# Side-chain substitutions in a minibinder against a DUF3168 protein

The target is a DUF3168 domain-containing protein from Sphingomonadaceae, and the sequence shown may be one domain of it. The binding site combines a strand surface with neighboring loops. All structures and binding effects here come from computation, and none is an experimental finding.

Target sequence: MIDPSLPLQAAIFAALRSEGVVNVFATVPAGTALPWTVIGDDQILSAYESAEMYECFADVHVFGKKPQHKEQAALVMTALNAPIVIENFGIVEYGFEESRNVDEKDNQVGHVVMTFRFLVQPL

Starting binder, 77 residues: GRYDLAGATPEQFVQQLKNIKLAILRAKPGGPDYREIIEKARQAFEDLLEQKPEYVENPSPEARALIEEVRRLLAAA

The binder's N-terminal loop lies by target Pro83 and Tyr94. Helix 1 crosses target Gly90, Ile91 and Gln121, while the following loop and helix 2 meet target Tyr48, Ser50 and Glu93. Each candidate is built from and compared with the incumbent, the best design so far.

## Helix 2

The first candidate carries A44R, replacing a binder alanine that only grazes target Val92. According to the model, A44R likely enhances binding, and it is carried forward. Arg44 packs against target Val92 and Glu93 and forms a salt bridge with the latter. Its reach and positive charge probably account for the gain, which comes despite some lost contacts near the binder's N-terminus.

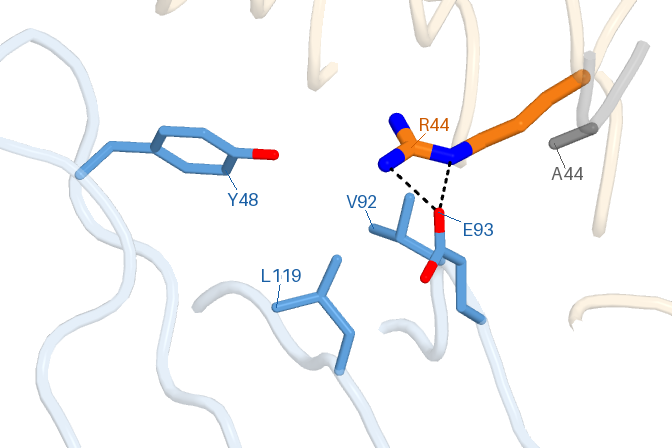
A44R beside target Tyr48, Val92, Glu93 and Leu119, with the old side chain gray, the new one orange and target residues blue. Throughout, dashed lines are the polar contacts of just the one model drawn; only those that persist from model to model count as bonds in the text.

I37V shortens binder Ile37, which rests on target Tyr48 and Ser50. The substitution is expected to weaken the complex greatly and is discarded. The model cannot place this candidate reliably, which suggests that the packing depends on the full shape of isoleucine.

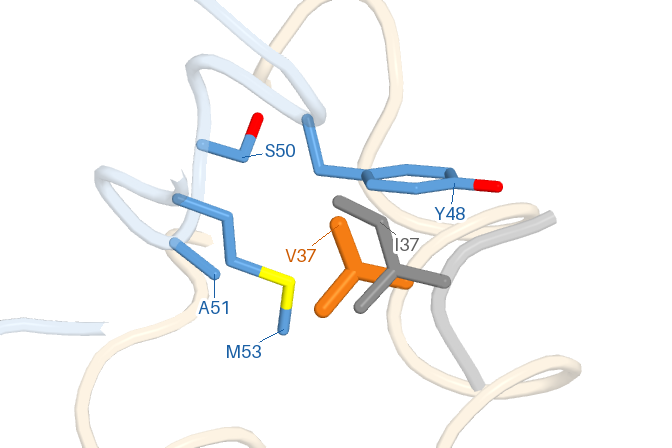
I37V beside target Tyr48, Ser50, Ala51 and Met53.

## The N-terminal loop and accompanying positions

L5F replaces binder Leu5, which makes only glancing contact with target Tyr94. This variant is predicted to bind far less tightly than the incumbent and is dropped. No dependable binding mode emerges, and the slight original contact does not explain why.

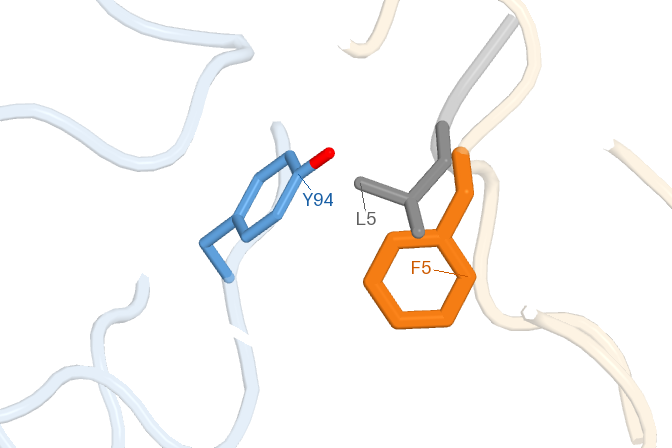
L5F beside target Tyr94.

The next candidate combines D4N, P59A and R72A. Binder Asp4 hydrogen-bonds through its backbone to target Tyr94, while Pro59 and Arg72 have no lasting target contact. By the model's account, the combination likely enhances binding, and all three substitutions enter the incumbent. Asn4 packs on Tyr94 and hydrogen-bonds to its backbone, and binder Gln12 regains contact with target Pro83. The neutral amide may suit that backbone better than a carboxylate, but the two alanines, though away from the target, could also contribute.

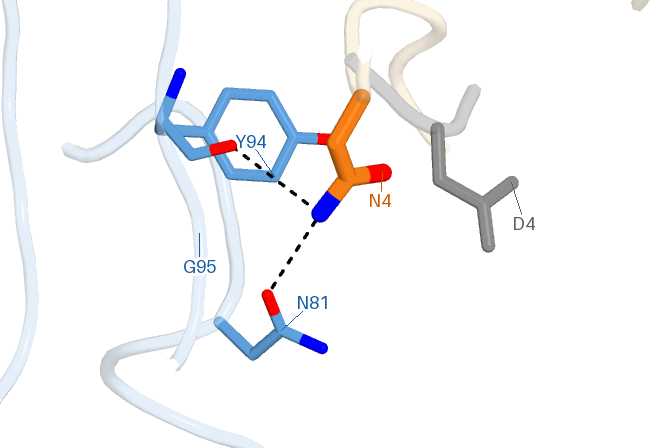
D4N beside target Asn81, Tyr94 and Gly95.

L5F, A23G and I37K are then applied together. Here binder Leu5 lies against target Glu93, the Ala23 backbone hydrogen-bonds to target Gln121, and Ile37 contacts target Tyr48 and Ser50. The set is expected to weaken the complex severely and is not kept. Its placement is uncertain. L5F is already damaging alone, so any added cost of a flexible glycine in helix 1 or a charge at position 37 cannot be separated out.

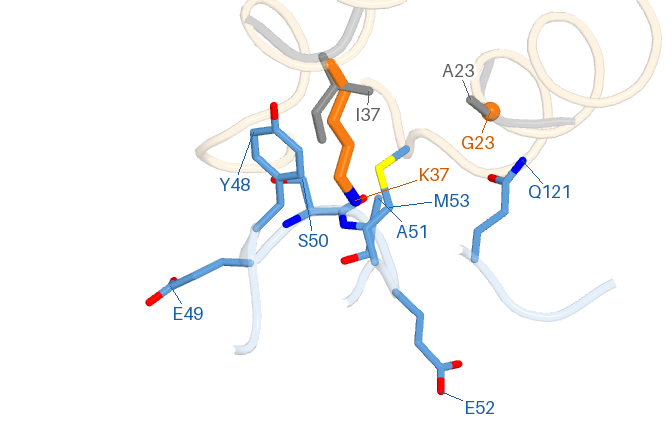
I37K and A23G laid onto the earlier design's pose, near target Tyr48, Ser50, Met53 and Gln121.

## Helix 1 and the target strand

Q16L replaces binder Gln16, which hydrogen-bonds to the backbone of target Ile91. The variant is predicted to bind more tightly and becomes the incumbent. Leu16 packs against target Pro83 and Tyr94, whose rings offer a nonpolar surface. Covering them apparently outweighs the lost hydrogen bond, as well as the loss of contact between binder Lys28 and target Ser50.

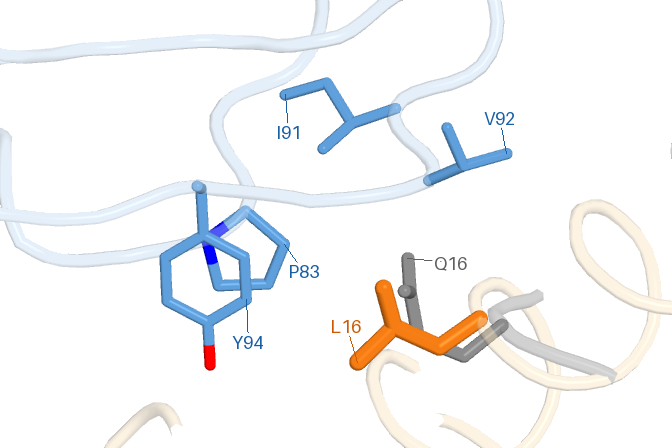
Q16L beside target Pro83, Ile91, Val92 and Tyr94.

Another candidate joins L22I, P32G and R44E. Binder Leu22 contacts target Gln121, Pro32 rests on target Glu49 and Ser50, and Arg44 pairs with target Glu93. The model indicates that the combination likely diminishes binding by a wide margin, and it is set aside. Ile22 still meets Gln121, but Gly32 loses steady contact and Glu44 puts a negative charge next to Glu93. Repulsion is a plausible cause, although the loop change may share responsibility.

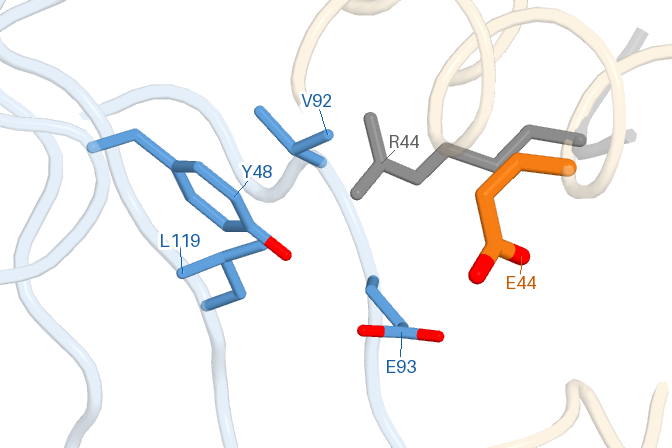
R44E beside target Tyr48, Val92, Glu93 and Leu119.

## The binder's loops and position 44

L5F is next applied alone to the current incumbent, where binder Leu5 just brushes target Tyr94. It is expected to weaken the complex greatly and is left out. The model again finds no reliable placement, so the penalty persists across backgrounds without an evident structural cause.

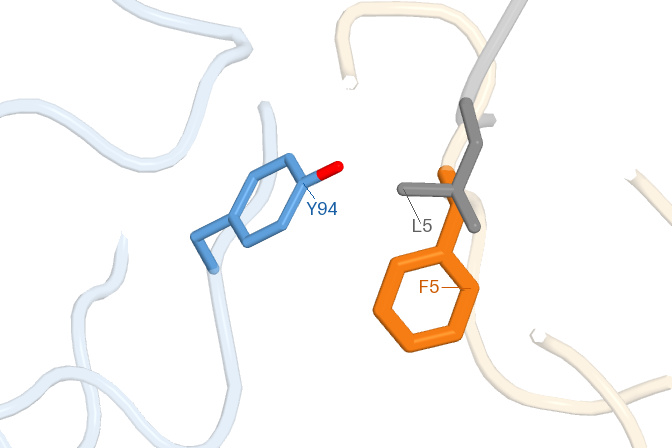
L5F laid onto the earlier design's pose, beside target Tyr94.

Y3V, P32R and R44N alter binder Tyr3, which lies on target Tyr94, Pro32, which meets target Glu49 and Ser50, and Arg44, the partner of target Glu93. This candidate is predicted to bind about as tightly as the incumbent, which stays in place. Val3 still packs on Tyr94, while Arg32 hardly reaches Glu49. Asn44 hydrogen-bonds to Glu93 and the target Val92 backbone, and binder Arg2 gains a backbone hydrogen bond with Tyr94. These contacts may compensate for the missing salt bridge.

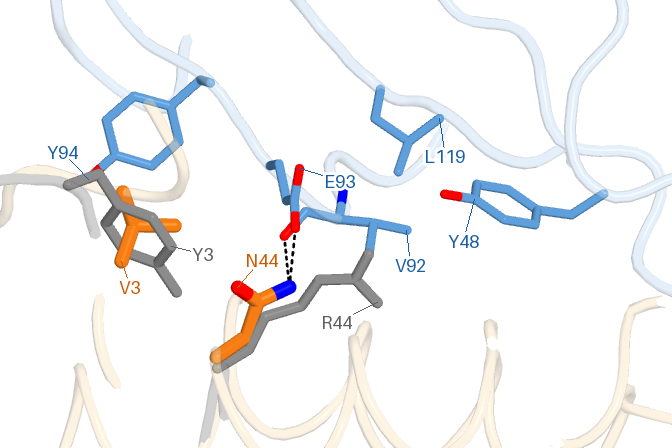
R44N and Y3V beside target Tyr48, Val92, Glu93, Tyr94 and Leu119.

## The helices near target Tyr48 and Gln121

A23R enlarges binder Ala23, which lightly touches target Met53, Val92 and Gln121. In the model, A23R likely diminishes binding sharply, and it is discarded. No trustworthy pose results. With the target already so close to the alanine, there is probably too little room for arginine.

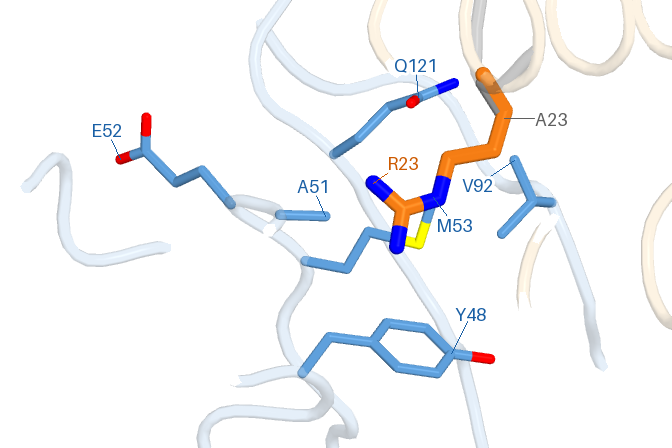
A23R laid onto the earlier design's pose, near target Met53, Val92 and Gln121.

I37N places an amide where binder Ile37 packs on target Tyr48. The substitution is expected to weaken the complex greatly and is not adopted. The binder's position again becomes uncertain. Taken with I37V, this suggests that the tyrosine calls for a side chain that is both nonpolar and suitably sized.

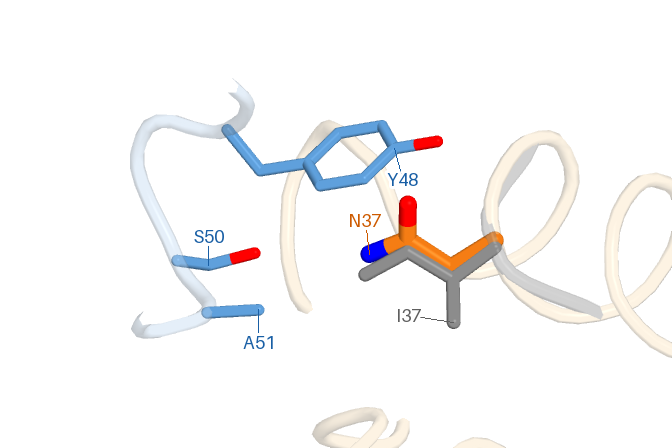
I37N laid onto the earlier design's pose, beside target Tyr48, Ser50 and Ala51.

L22H, A23R and I37M together change binder Leu22 and Ala23, both by target Gln121, and Ile37 on target Tyr48. The variant is predicted to bind far less tightly than the incumbent and is dropped. It adopts a different pose, with His22 on Tyr48, Arg23 in a salt bridge with target Glu55, and Met37 out of steady contact. The move is consistent with crowding at position 23, though the other substitutions may contribute.

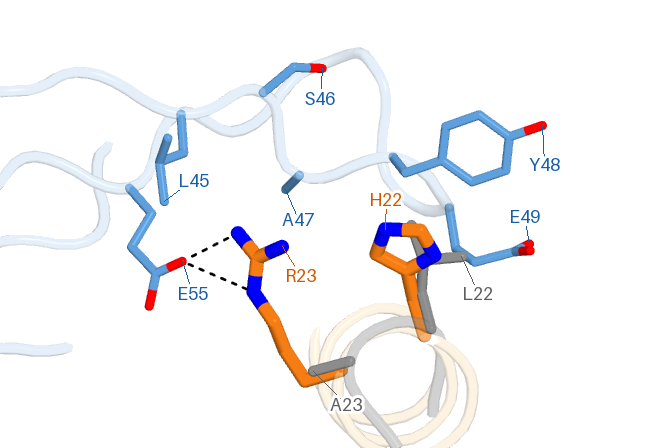
A23R and L22H with the old binder laid onto the new pose, near target Tyr48, Glu49 and Glu55.

N19I replaces binder Asn19, which packs on target Gly90 and Ile91 and hydrogen-bonds to the Ile91 backbone. The calculation indicates that N19I likely diminishes binding substantially, so asparagine stays. Ile19 contacts target Gly90 and Val92 and keeps a backbone hydrogen bond to target Gln121, but its side chain cannot bond to Ile91. Binder Leu16 also loses contact with target Tyr94. The amide probably anchors helix 1 to the strand, especially now that position 16 no longer bonds to Ile91.

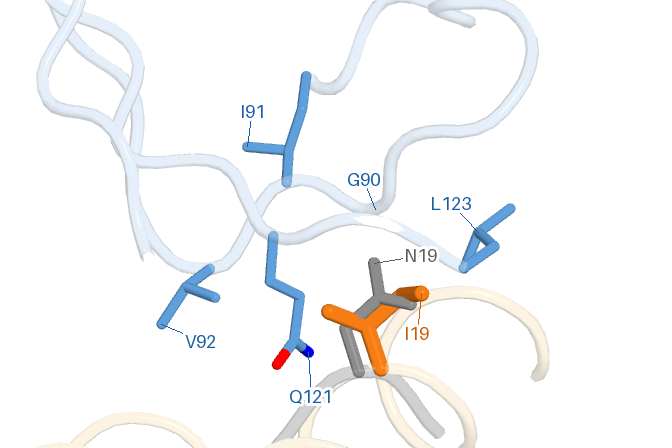
N19I beside target Gly90, Ile91, Val92, Gln121 and Leu123.

## Contacts near target Tyr94 and Pro122

N4Y, L5Y and R26N form the next candidate. Binder Asn4 and Leu5 only skim target Tyr94, and Arg26 hydrogen-bonds to the backbone of target Pro122. The combination is expected to strengthen the complex, and all three substitutions are carried forward. Tyr5 packs on Tyr94, Tyr4 bonds to it through its own backbone, and Asn26 makes only light contacts. Binder Ala23 and Lys28 recover backbone hydrogen bonds to target Gln121 and Ser50, respectively, so the binder may be better seated. The contacts do not explain why tyrosine is accepted at position 5 when phenylalanine was not; its hydroxyl or the accompanying changes could matter.

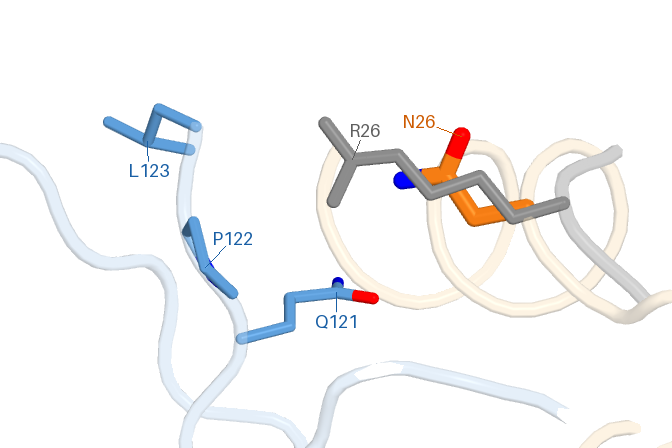
R26N beside target Gln121, Pro122 and Leu123.

Y4N, I20L and N26R follow. Binder Tyr4 has its backbone bond to target Tyr94, Ile20 has no stable target contact, and Asn26 lightly touches target Ser50, Ala51, Gln121 and Pro122. This variant is predicted to bind far less tightly than the incumbent and is set aside. Arg26 regains its bond to Pro122, but the pose shifts, Asn4 retains only faint contact, and the backbone bonds of binder Ala23 and Lys28 disappear. The longer arginine may displace the binder, or Leu20, still clear of the target, may disturb its internal packing.

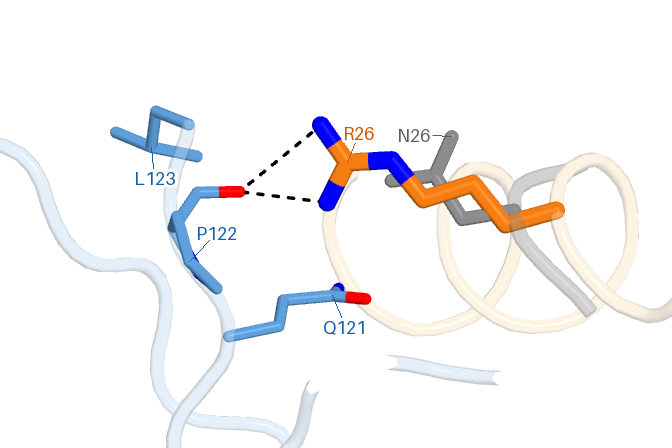
N26R beside target Gln121, Pro122 and Leu123.

Y4N alone then replaces binder Tyr4, whose backbone bonds to target Tyr94. From the model's result, it likely has little or no effect on binding, and the incumbent keeps Tyr4. Asn4 makes the same backbone bond, which does not require a ring. This points to L5Y, R26N or both for the earlier gain, and to I20L, N26R or both for the preceding loss.

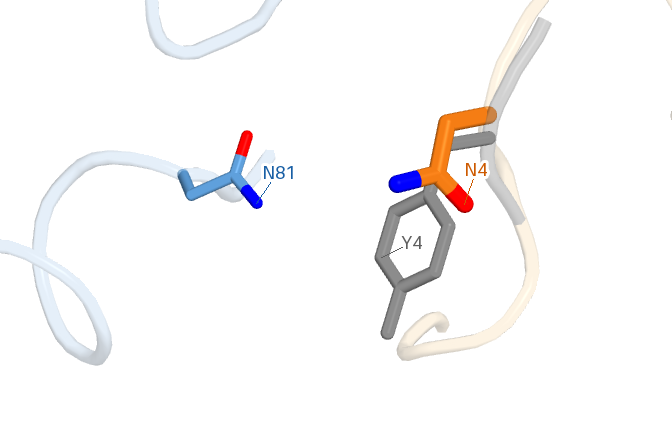
Y4N beside target Asn81.

## What the target favors

The best design overall carries D4Y, L5Y, Q16L, R26N, A44R, P59A and R72A. It is predicted to bind far better than the starting design, with a confidently modelled interface.

Final binder: GRYYYAGATPEQFVQLLKNIKLAILNAKPGGPDYREIIEKARQRFEDLLEQKPEYVENASPEARALIEEVRALLAAA

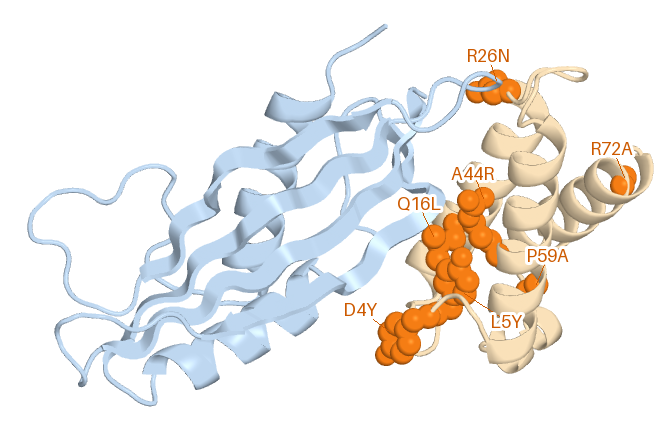
The whole final complex, with the target pale blue, the binder pale orange and side chains that differ from the start as orange spheres.

The predictions favor nonpolar packing from binder Leu16 on target Pro83 and Tyr94 and from binder Ile37 on target Tyr48 and Ser50. Between these patches, they favor the amide of binder Asn19 against the target Ile91 backbone and a small alanine at position 23 by target Gln121. Binder position 44 suits arginine opposite target Glu93, although asparagine is tolerated in one combination. Position 4 accepts tyrosine or asparagine, and Tyr5 and Asn26 are supported only jointly.

The predictions argue against valine or asparagine at binder position 37, isoleucine at 19, arginine at 23 and phenylalanine at 5. On less direct evidence, they also disfavor a negative charge at position 44 facing target Glu93.